The target is a flagellar operon protein of the TIGR03826 family from Alicyclobacillus, and the sequence used may be just one domain of it. The binder is a nanobody (VHH) of 118 residues.

Target sequence: MPFANCRRCGRLFNRVGRDICPACVAEEERAFIKVRDHLRQHPNVTITELAEATGVDAGIILEMIRDGRLVVRGYPNMFYPCERCGQPVQQGRYCARCADELSQELRRASQTLSDRVRGTRGHGYFISGQGTGQGPNE

Starting nanobody: EVQLVESGGGLVQPGGSLRLSCAASDYTISTSTMGWYRQAPGKGREFVAAISRDGLTNYADSVKGRFTISRDNSKNTVYLQMNSLRAEDTAVYYCAALRVGPRYDEYWGQGTQVTVSS

The site takes in helical residues of the target (I47, T48, A58, L62, R66) and a stretch of loops and strands from F79 to P88. Numbering runs sequentially along each chain, not by an antibody scheme. Every structure and every change in binding described here is computed, not measured. Each design is made from, and compared with, the best one so far, called the template.

## Design 1: V100T and Y104F

From what the model says, V100T with Y104F likely enhances binding. Both sit in CDR3. T100 keeps the valine's packing against the target's L62, R66 and P81, and its hydroxyl allows a hydrogen bond to R66. F104 keeps the tyrosine's contacts with target I47, A58 and Y80 and also reaches L62. A ring without a hydroxyl plausibly suits this nonpolar patch, but neither mutation can be credited alone. Both enter the template.

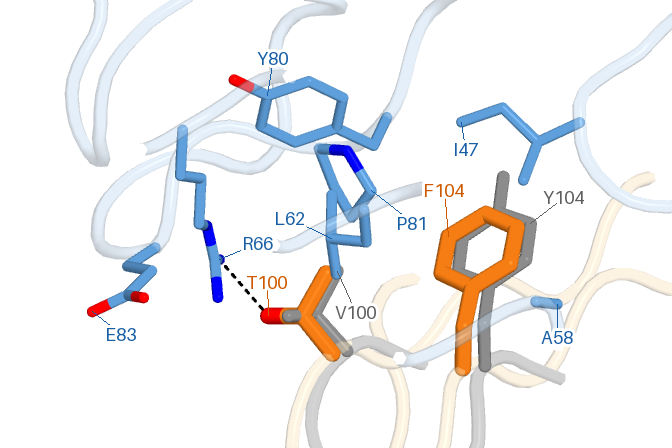
V100T and Y104F beside target I47, A58, L62, R66, Y80 and P81, with old side chains gray, new ones orange and target residues blue. Here and below, any dashes link polar atoms that lie close in one sampled model; a bond that most other predictions lack is treated as absent in the text.

## Design 2: L56F

Introduce L56F in CDR2 and what you get is no real shift in predicted binding. The leucine lies against the target's R84, and the phenylalanine touches C85 as well. The larger ring seems to offer little that leucine does not, so L56 stays.

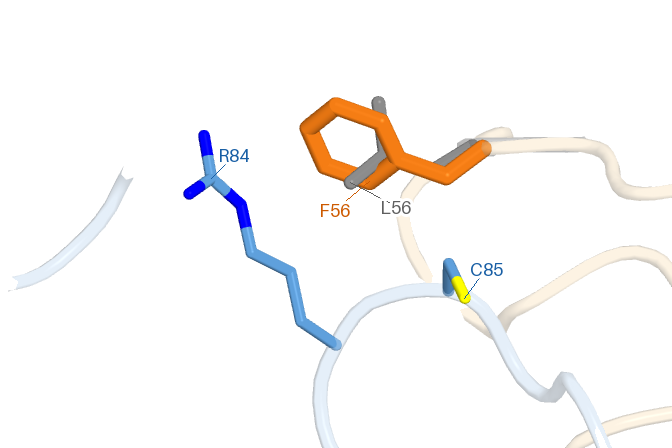
L56F beside target R84 and C85.

## Design 3: T100G

The T100G variant is predicted to be a much weaker binder than the template. The model cannot place it reliably on the target. Glycine has no side chain to lay against the target's L62, R66 and P81, and it may also loosen CDR3.

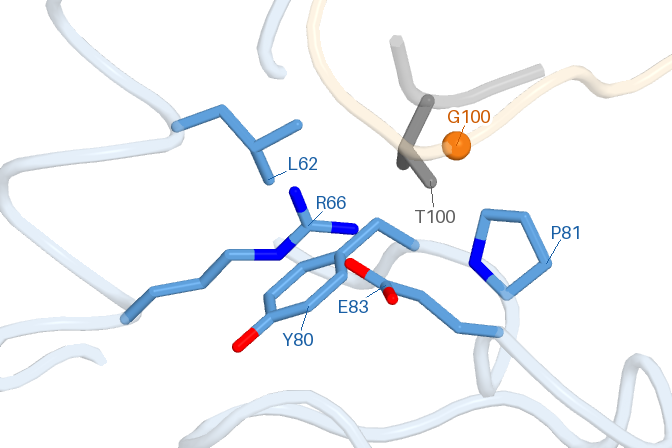
T100G with target L62, R66 and P81 among the residues drawn.

## Design 4: N58V and T100P

For the variant with N58V and T100P, the computed strength of binding shrinks sharply. No convincing complex emerges. In CDR2, valine cannot reproduce the hydrogen bond from N58 to the target's Q87. In CDR3, proline removes the threonine hydroxyl and constrains the backbone. Either mutation, or both, could be responsible.

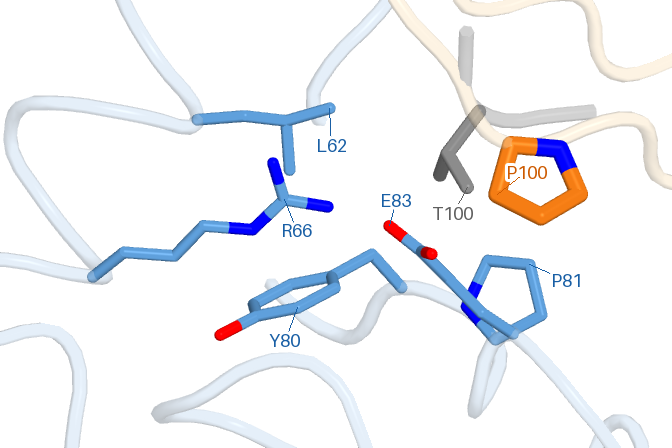
T100P near target L62, R66 and P81.

## Design 5: S52T

Given S52T in CDR2, predicted binding rises. The serine touches the target's C85 and hydrogen-bonds to the backbone of R84, while the threonine keeps only the C85 contact. Binder T33, L56 and N58 also stop packing against target G86, R84 and Q87, respectively. These contacts do not explain the gain, though a branched side chain may steady the loop. T52 joins the template.

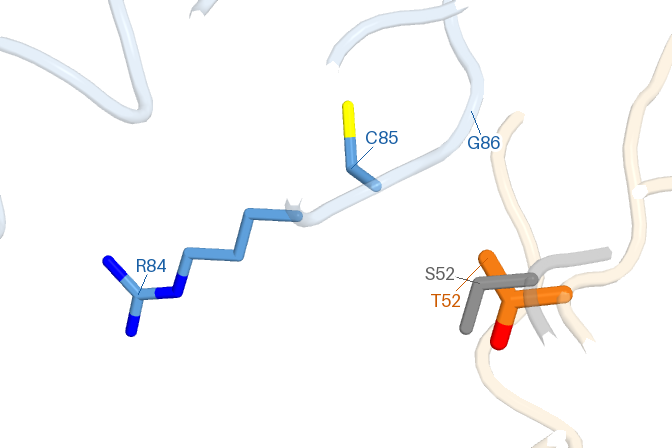
S52T beside target R84, C85 and G86.

## Design 6: D105T

What D105T does to modelled binding is weaken it. Neither side chain at this CDR3 position holds a lasting contact with the target, and the only change elsewhere is that binder L56 again touches target R84. The cause is unclear, but the aspartate might support the loop's shape. D105 stays.

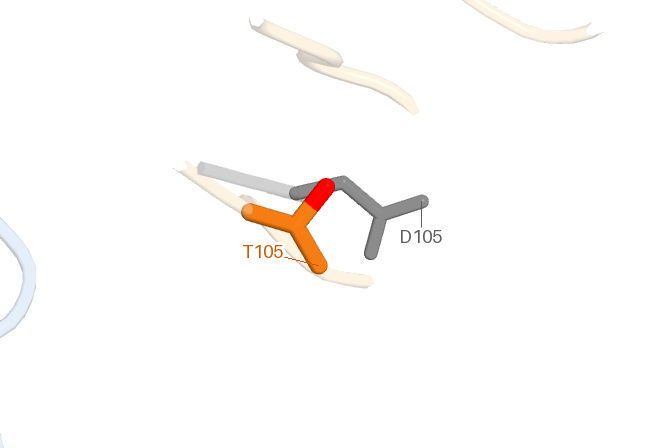
D105T, with no target residue near enough to draw.

## Design 7: N58R

From what the model says, N58R likely has little effect on binding. The arginine keeps the contact with the target's C85 and gives up the hydrogen bond to Q87. It reaches target R97 and forms a salt bridge with E101, but this brings its positive charge near those of R84 and R97. Gains and costs probably cancel, and the template keeps N58.

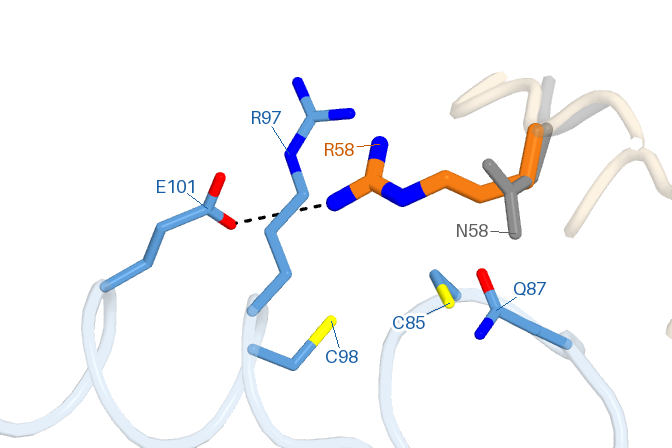
N58R among target C85, Q87, R97 and E101.

## Design 8: T52S and R99L

Introduce T52S with R99L and the prediction is a steep decline in binding. The variant finds no dependable position on the target. Serine at 52 is compatible with a complex in earlier templates, so suspicion falls on R99L or on the combination. R99, in CDR3, has no stable target contact, so any role it plays is probably indirect.

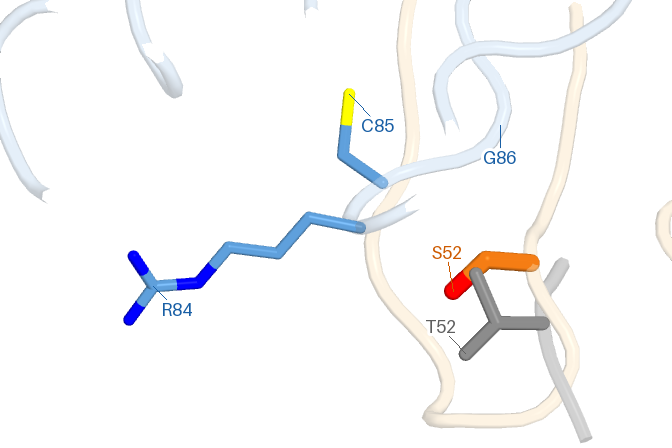
T52S near target R84, C85 and G86.

## Design 9: T52F and E106N

The variant carrying T52F and E106N is expected to be by far the weaker binder next to the template. Its placement on the target is uncertain. A phenylalanine may be too bulky where T52 meets the target's C85. In CDR3, E106 hydrogen-bonds to target T48, backbone included, and the shorter, neutral asparagine may not manage this. The two effects cannot be separated here.

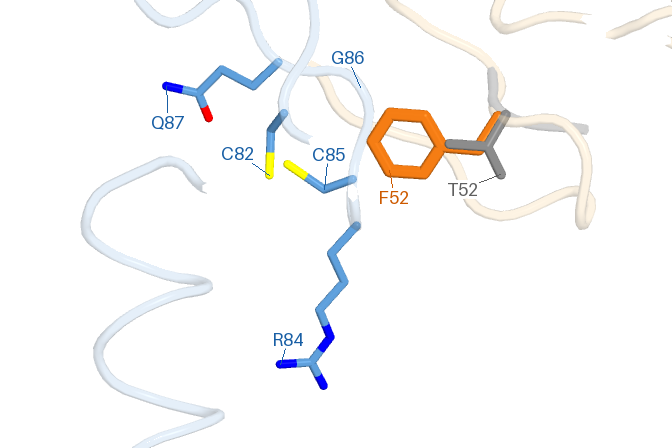
T52F laid onto the template's pose, beside target C82, R84, C85, G86 and Q87.

## Design 10: F104T

For the F104T variant, the predicted strength of binding falls a long way. The model no longer settles on a complex. F104 rests against the target's I47, A58 and Y80, and a small, partly polar threonine probably leaves that hydrophobic surface uncovered.

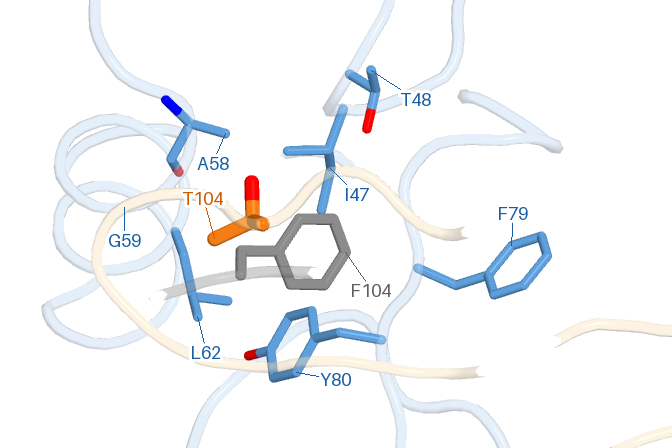
F104T laid onto the template's pose, among target I47, A58, L62 and Y80.

## Design 11: L98F

Given L98F in CDR3, computed binding rises greatly. The leucine touches only the target's P81, whereas the phenylalanine reaches F79 too. Aromatic rings pack well against both proline and other aromatics, which likely accounts for the gain. Binder T100 loses its hydrogen bond to target R66, so that bond appears dispensable. F98 is carried into the template.

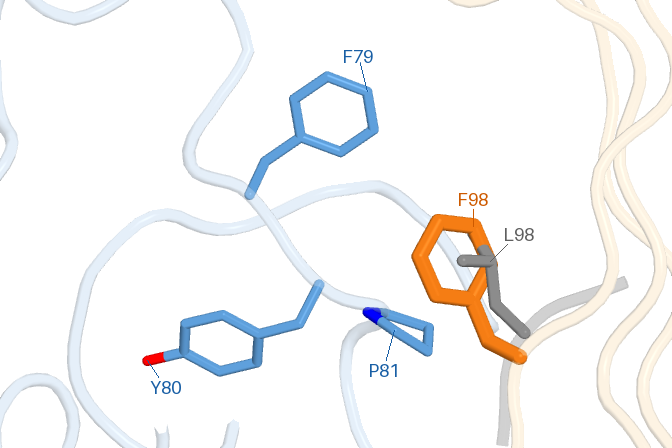
L98F beside target F79, Y80 and P81.

## Design 12: E106I

What E106I does to predicted binding is weaken it severely. The glutamate lies against the target's T46 and T48 and hydrogen-bonds to T48, including its backbone. An isoleucine side chain cannot form such bonds, which may be why the variant has no trustworthy pose.

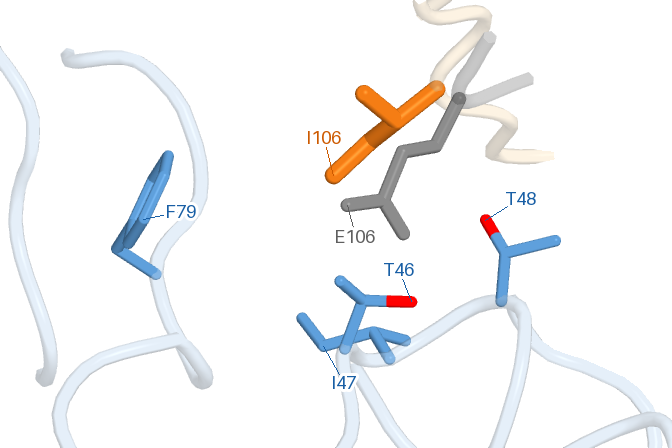
E106I near target T46, I47, T48 and F79.

## Design 13: F104N

From what the model says, F104N likely diminishes binding a great deal. No well-defined complex is predicted. Asparagine puts a polar amide where the ring covers the target's I47, A58, L62 and Y80. As with threonine, the likely problem is too little nonpolar bulk.

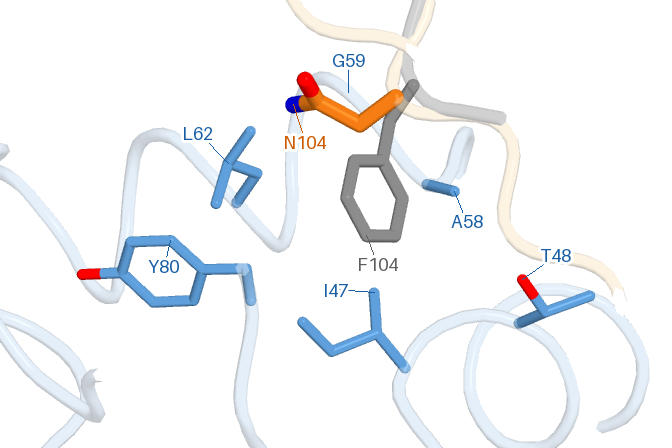
F104N laid onto the template's pose, among target I47, A58, L62 and Y80.

## Design 14: R103S

Introduce R103S and you get essentially no shift in modelled binding. Neither residue at this CDR3 position keeps in touch with the target. The long, charged side chain seems unnecessary, but replacing it brings no advantage, so R103 remains.

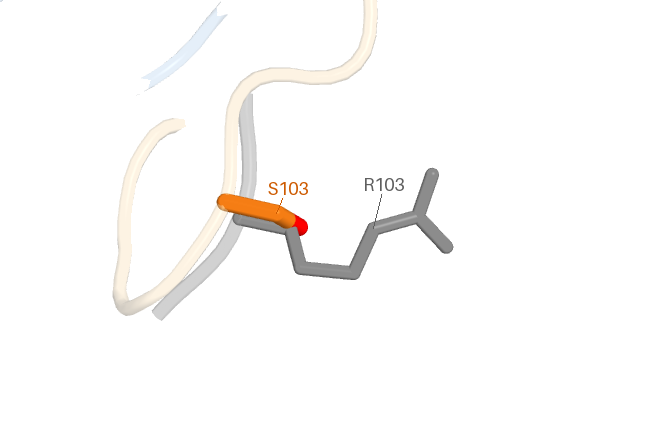
R103S, with no target residue within drawing range.

## Design 15: T33S

The T33S variant is predicted to bind more weakly than the template. Both side chains at this CDR1 position touch the target's P81, but with serine, binder N58 no longer packs against target C85. The threonine's methyl group may make for a snugger fit and help hold CDR2 in place. T33 is retained.

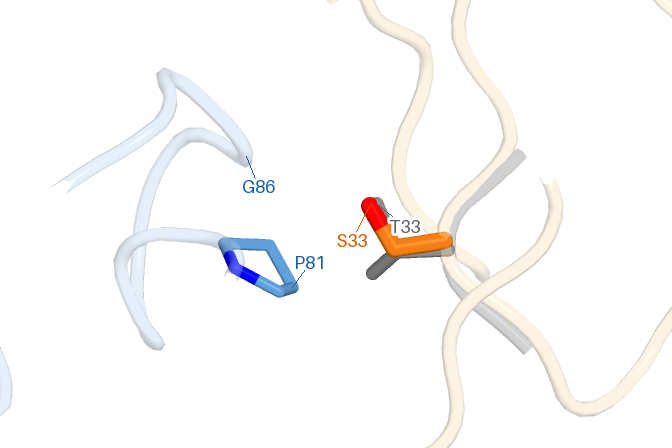
T33S beside target P81 and G86.

## Design 16: E106G

For the E106G variant, the expected strength of binding shrinks markedly. The glycine hydrogen-bonds to the target's T48 through its own backbone, but the glutamate's side-chain bonding and its packing on T46 and T48 are gone. A backbone bond alone appears to be a poor substitute, and E106 stays.

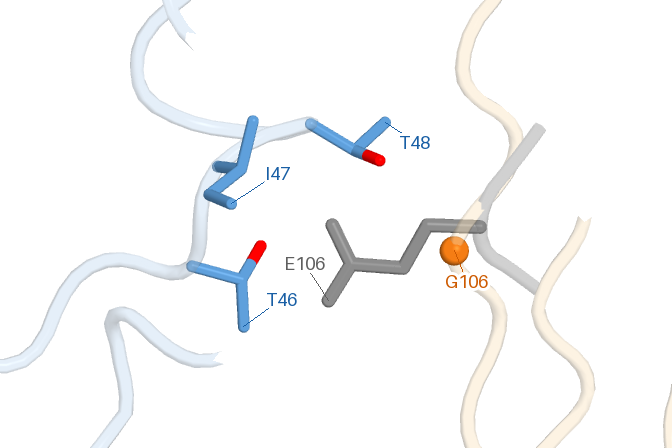
E106G beside target T46, I47 and T48.

## What the target wants

The best design overall is design 11, which carries S52T, L98F, V100T and Y104F. It has a confidently modelled interface and is predicted to bind far better than the starting nanobody.

Final sequence: EVQLVESGGGLVQPGGSLRLSCAASDYTISTSTMGWYRQAPGKGREFVAAITRDGLTNYADSVKGRFTISRDNSKNTVYLQMNSLRAEDTAVYYCAAFRTGPRFDEYWGQGTQVTVSS

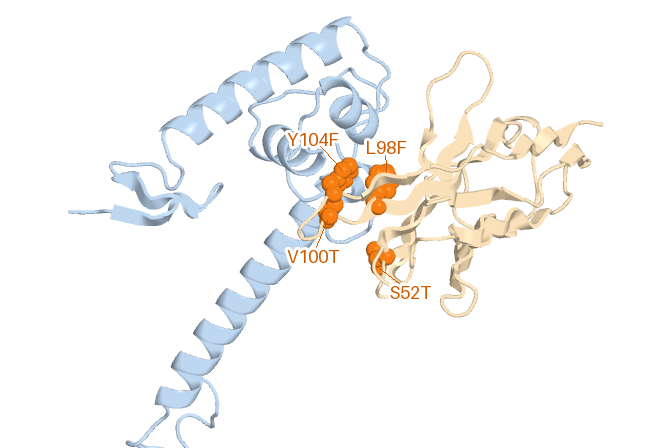
The final complex, with the target pale blue, the binder pale orange and the side chains that differ from the start as orange spheres.

The predictions favor an interface led by CDR3. Binder position 98 does best with an aromatic ring against target F79 and P81, and position 104 with one against I47, A58, L62 and Y80. Position 100 suits a small branched side chain that packs on target L62 and P81. Position 106 calls for glutamate, hydrogen-bonded to target T48.

Around this core, the predictions prefer threonine to serine at binder positions 33 and 52, beside target P81 and C85 respectively. Framework residues Y37 and W108 lie on target F79, and F47 on Q87 and P88, though none of them is varied here. Binder positions 56, 58 and 103 tolerate phenylalanine, arginine and serine, respectively, without predicted gain.

The predictions argue against small polar residues at 104, glycine at 100, and isoleucine or glycine at 106. N58V, T100P, R99L, T52F and E106N are suspect, but each appears only in a pair. Finally, lacking a target contact does not make a residue free to change, as the predicted cost of D105T shows.